The target is antibiotic biosynthesis monooxygenase from Pseudonocardiaceae.

Target sequence: MGWPETHRYYAALREIENTLDRTERLPWHAGYQAIFGDRHTLLLALWRRWEIMVQAQGDDVTAAELAAAHPGLVRVLRAHATELAPLRFTDPVGEFAWGGAA

Starting binder: NSKAEREEFVELAFVYADEAASNGLELSKKQKKKFRKRIKKIAKKYKPSDDFKEDVIKIIKEIVAEQ

All structures and binding effects described here are predicted by computation, not measured.

## Round 1

Q: What does F14Y+R36K do to the starting binder?

A: The variant is predicted to bind worse. In the parent, binder F14 rests against target Q55 and A56, while binder R36 hydrogen-bonds to the backbone of target A56 and forms a salt bridge with target D60. Lysine keeps the charge but offers fewer hydrogen bonds. The variant has no reliable placement, so the starting design remains the parent.

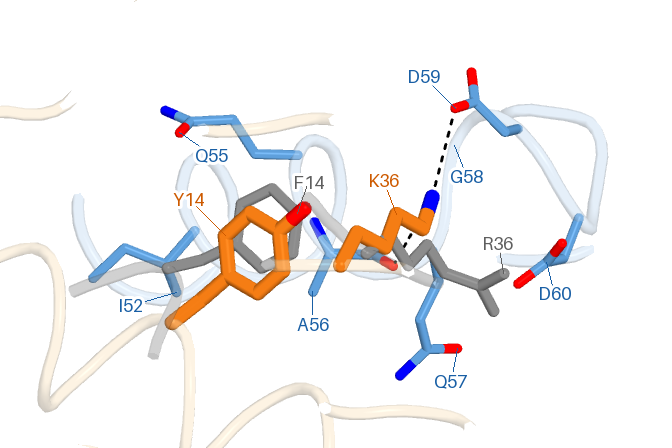
F14Y+R36K near target Q55, A56 and D60, with old side chains gray, new ones orange and target residues blue. Each close-up shows one of several predicted models, with close polar atoms joined by dashes; the text counts only contacts that most of the models share.

## Round 2

Q: How does F14L+R36Y fare at the same positions?

A: Predicted binding is far worse. The binder gives up both the ring that lies on target Q55 and A56 and the charge that pairs with target D60. Either loss could matter, but the new contacts are too uncertain to tell.

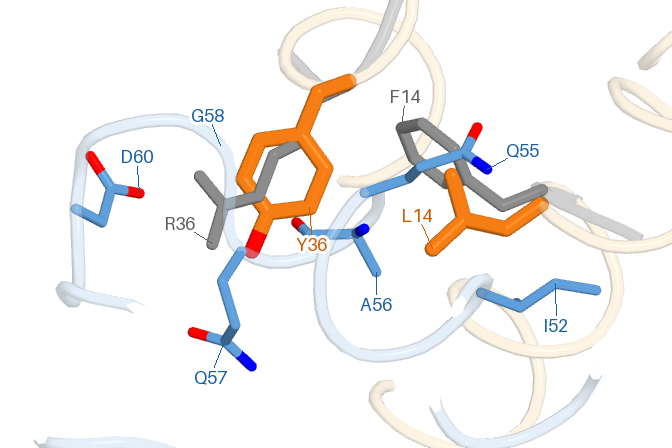
F14L+R36Y laid onto the parent's pose, beside target Q55, A56 and D60.

## Round 3

Q: What happens with E11Y+S49G?

A: This pair is predicted to bind better and becomes the parent. Binder E11 gives up salt bridges with target R14 and R49, and the tyrosine instead packs against target R49 and I52. A broad ring plausibly suits the nonpolar parts of those side chains. The glycine in the binder's loop only grazes target G2 and W3. The binder also shifts, and neither change can be credited alone.

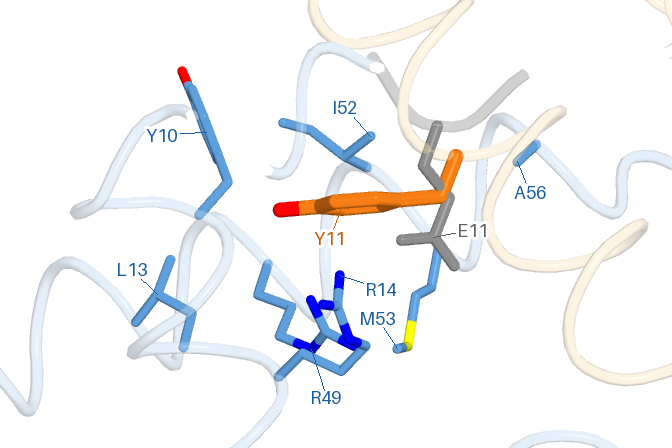
E11Y among target Y10, R14, R49 and I52.

## Round 4

Q: Does E8K+K40Y help or hurt?

A: It is predicted to bind worse. In the parent, binder E8 pairs with target R14 and R49, and binder K40 with target D60. Neither replacement keeps a steady contact, and binder R36 loses its hydrogen bond to the backbone of target Q55. The lost charge pairing is a likely cause.

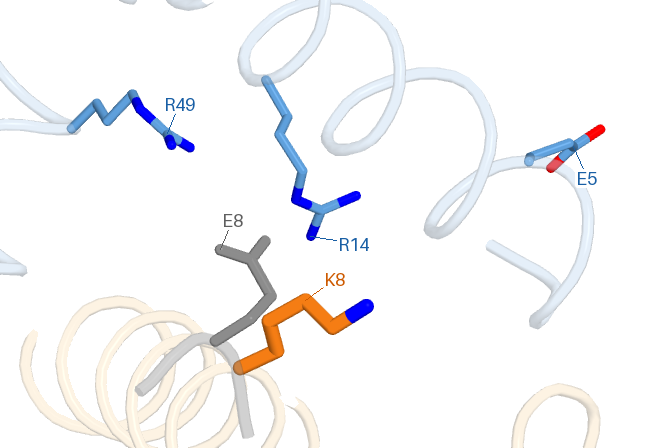
E8K near target R14 and R49.

## Round 5

Q: What comes of E8R+Y11D+G49S?

A: The model predicts far worse binding and cannot place the binder with confidence. Arginine replaces the acid that pairs with target R14 and R49, probably inviting repulsion, and aspartate removes the ring lying on target R49 and I52. Binder position 49 simply returns to serine.

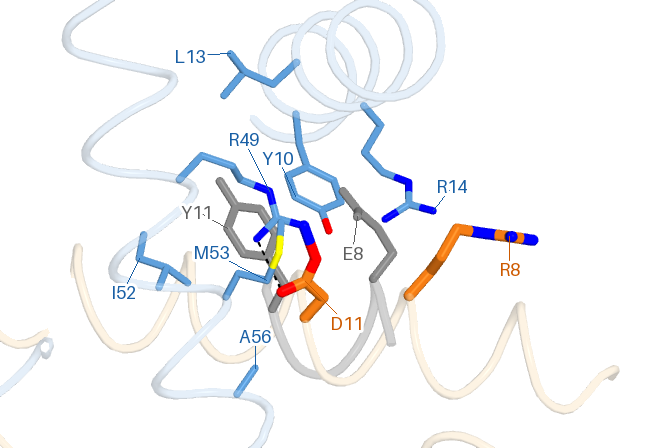
Y11D and E8R near target R14, R49 and I52.

## Round 6

Q: Where does E7L+R36K+D50Q leave the binder?

A: It is predicted to bind about as well as the parent, which stays. The pose shifts, and binder L7 packs on target Q57 and hydrogen-bonds to it through its own backbone. Binder K36 keeps the bond to the backbone of target Q55, loses the one to A56 and gains a salt bridge with D59. Binder Q50 makes no steady contact. Gains and losses may cancel.

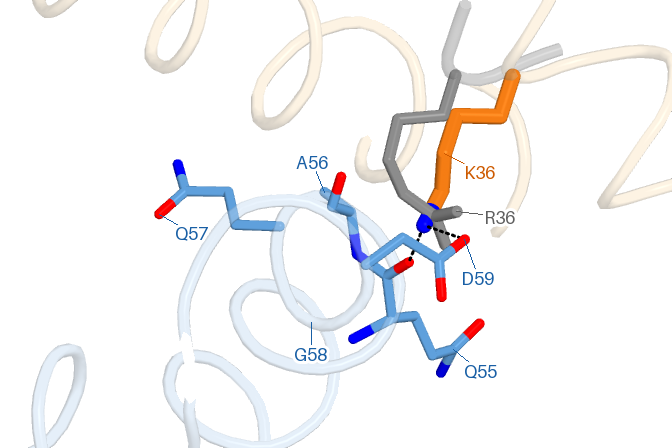
R36K beside target Q55, A56 and D59.

## Round 7

Q: What is the effect of Y11R+K32S+D51N?

A: Far worse binding is predicted, with no dependable pose. Arginine replaces the binder's tyrosine next to target R49, where like charges may clash. Serine is probably too short to keep binder K32's hydrogen bond to target Q55, while binder D51 only brushes the target to begin with.

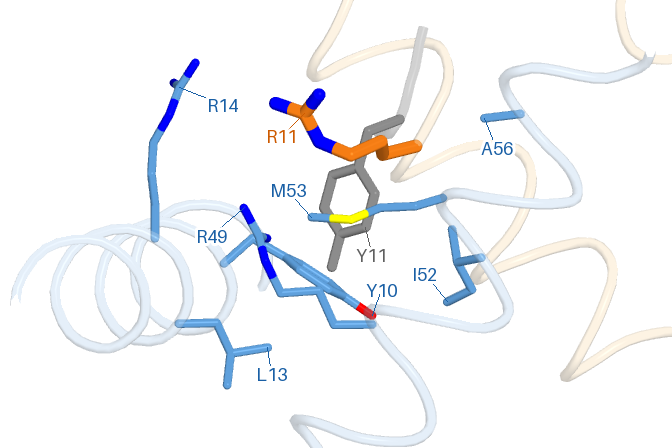
Y11R near target R14, R49 and I52.

## Round 8

Q: What does F14Y do on its own?

A: The added hydroxyl yields a design predicted to bind worse. The ring still lies on target Q55 and A56. Nearby, binder R36 trades its bond to the backbone of target Q55 for one to Q57 and gains a salt bridge with D60. These contacts give no clear cause, though the site may prefer a wholly nonpolar ring.

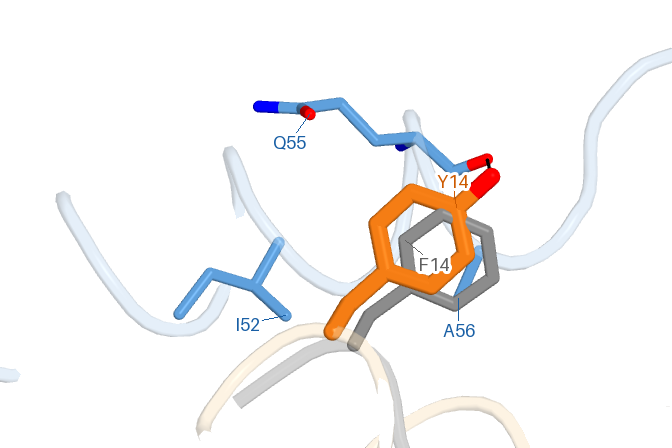
F14Y against target I52, Q55 and A56.

## Round 9

Q: How does S22E compare with the parent?

A: It is predicted to bind far better and is carried forward. Neither serine nor glutamate at this position in the binder's first helix touches the target steadily, so contacts do not explain the gain. Glutamate might stabilize the helix or improve the overall charge balance.

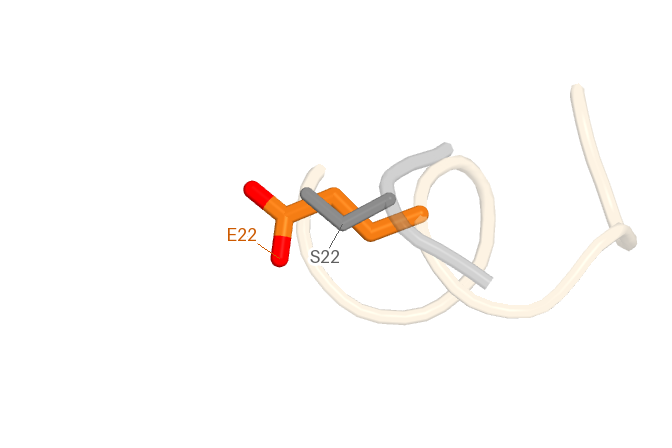
S22E, with no target residue close enough to be drawn.

## Round 10

Q: What follows from E8D+D50E, which exchanges one acid for the other at two sites?

A: The result is predicted to bind far worse. Binder E8 packs on target R14 and pairs with both R14 and R49, whereas the shorter aspartate keeps only the R14 salt bridge. Binder E7 also loses its hydrogen bond to target H70. Binder position 50 grazes target W3 either way, so lost reach at position 8 is the likelier cause.

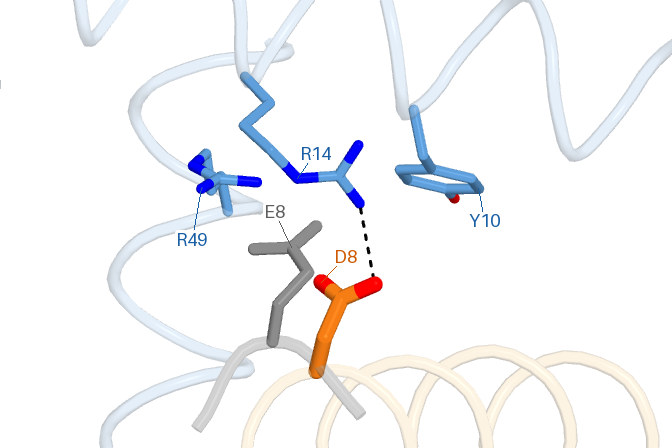
E8D near target Y10, R14 and R49.

## Round 11

Q: What about I39M, in the binder's second helix?

A: Binding is predicted to be worse. Neither residue makes steady contact with the target, so the interface offers no explanation. The more flexible methionine may support the binder's own fold less well.

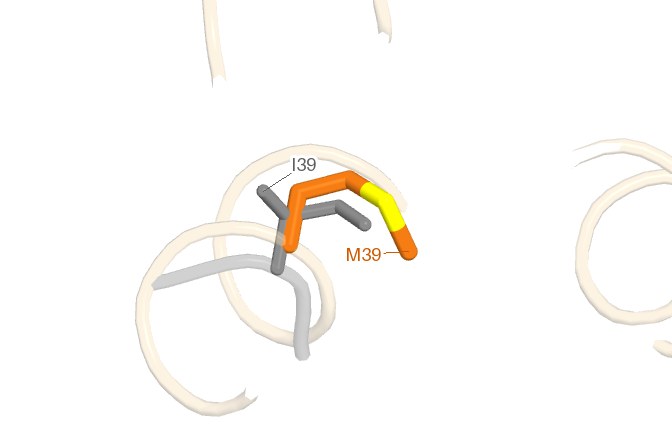
I39M, with no target residue near enough to show.

## Round 12

Q: How does the binder respond to F14L+D50E?

A: It is predicted to bind far worse. Binder L14 still touches target Q55 and A56 and adds I52, while binder E50 has no steady contact. However, binder K32 loses its hydrogen bond to target Q55, and binder R36 no longer packs on target Q57. Leucine may support this patch less well than a flat ring, though D50E could contribute.

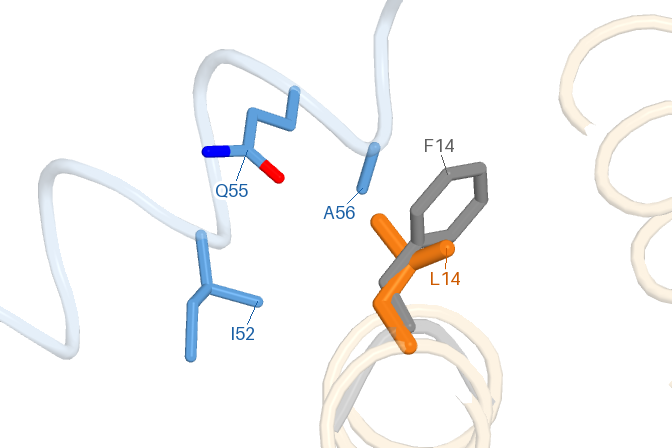
F14L against target I52, Q55 and A56.

## Round 13

Q: What does E8Q+Y11V+F14L bring?

A: The prediction is for far worse binding. Binder Q8 hydrogen-bonds to target R49 and the backbone of Y10, but as a neutral residue forms no salt bridges. Valine keeps only target Y10 and I52 from the Y10, R49, I52 and M53 that the tyrosine covers. With L14 present, binder K32 again loses its bond to target Q55. New packing by binder L12 apparently cannot compensate.

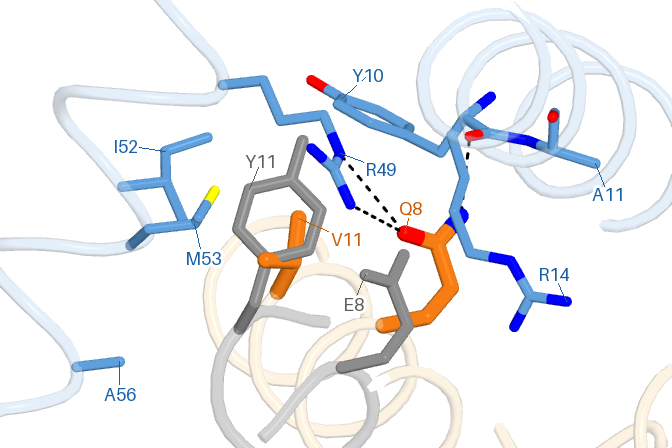
Y11V and E8Q among target Y10, R14, R49, I52 and M53.

## Round 14

Q: How does E7L+K32R+D50V turn out?

A: This combination is predicted to bind far worse. Binder E7 hydrogen-bonds to target H70, which a leucine side chain cannot do, and L7 only skims target Q57. Binder R32 keeps the bond to target Q55, and binder V50 has no steady contact. Binder E8 also loses its salt bridge with target R49, so weaker anchoring of the first helix may be responsible.

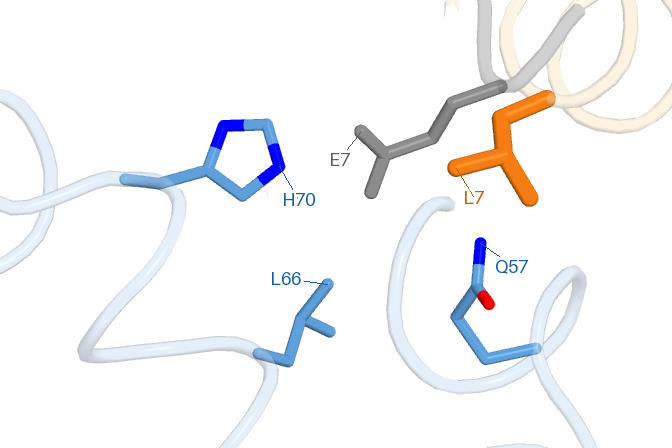
E7L near target Q57, L66 and H70.

## Round 15

Q: What is the outcome of E8D+R36Y+K40H?

A: Predicted binding is far worse, and the binder's position is uncertain. The changes shorten the acid facing target R14 and R49, remove the arginine that bonds to the backbone of target Q55 and A56, and put a mostly neutral histidine in place of target D60's partner. Any of them could contribute.

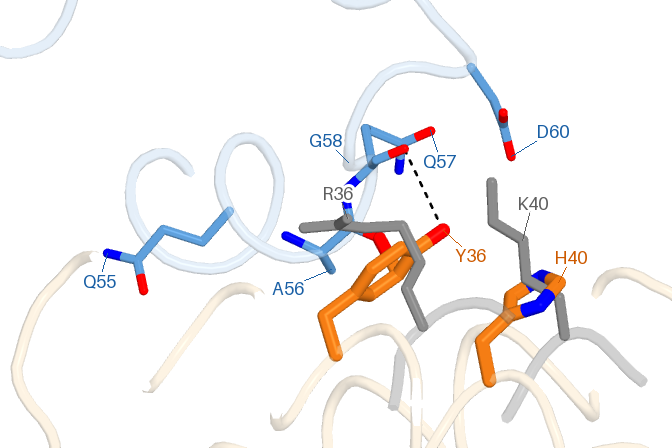
R36Y and K40H near target Q55, A56 and D60.

## Round 16

Q: What difference does Y16I make?

A: The variant is predicted to bind worse. Isoleucine packs on target W3, which the tyrosine only brushes, and binder K33 gains a salt bridge with target D59. These added contacts do not explain the decline. One possibility is that a β-branched side chain suits the binder's helix less well.

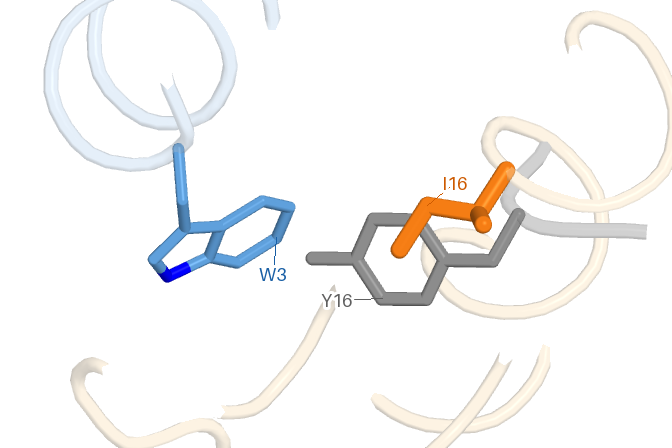
Y16I beside target W3.

## Round 17

Q: What happens with R6Q+A17L+Y46E?

A: The design is predicted to bind far better and becomes the parent. Binder L17 lightly touches target Q55, while binder positions 6 and 46 make no steady contact before or after. Elsewhere, binder E7 now packs on target H70, and binder L12 and Y16 on target W3. The effect seems indirect, and no single change can take the credit.

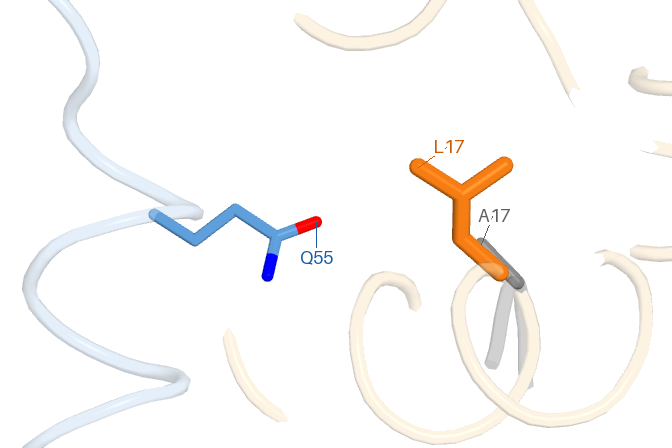
A17L beside target Q55.

## What the target wants

The best design carries E11Y+S49G, S22E and R6Q+A17L+Y46E, and is predicted to bind far better than the start.

Final binder: NSKAEQEEFVYLAFVYLDEAAENGLELSKKQKKKFRKRIKKIAKKEKPGDDFKEDVIKIIKEIVAEQ

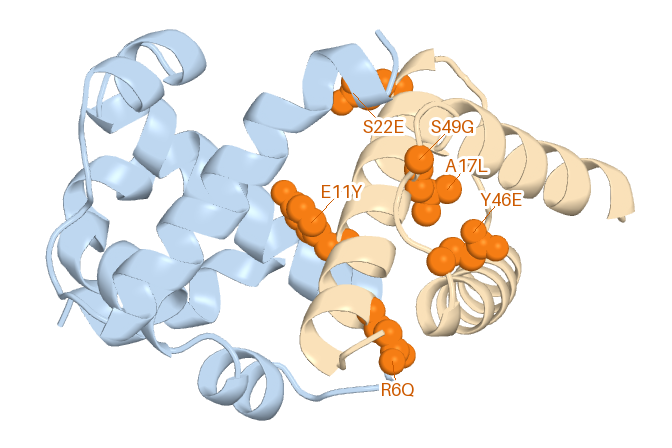
The final complex, with the target pale blue, the binder pale orange and side chains that differ from the start as orange spheres.

The predictions favor a nonpolar center on the binder's first helix. Binder Y11 covers target Y10, R49, I52 and M53, and binder F14 lies on target Q55 and A56. Binder Y16 meets target W3 and hydrogen-bonds to T6. Binder L12, V15 and F52 add packing on target W3, Y10 and I52, though these three are never varied.

Around that center, the modelled interface favors complementary charges and hydrogen bonds. Binder E8 needs an acid long enough to reach target R49, E7 bonds to target H70, and the untested D18 pairs with target R48. On the binder's second helix, R36 holds the backbone of target Q55 and A56, and K40 pairs with target D60. Away from the target, glutamate is favored at binder position 22.

The predictions argue against F14Y, Y16I and I39M, each tested alone. With less certainty, since the changes come in combinations, they disfavor a basic, neutral or shorter residue at binder position 8, losing the ring at 11 or 14, and losing the positive charge at 36 or 40.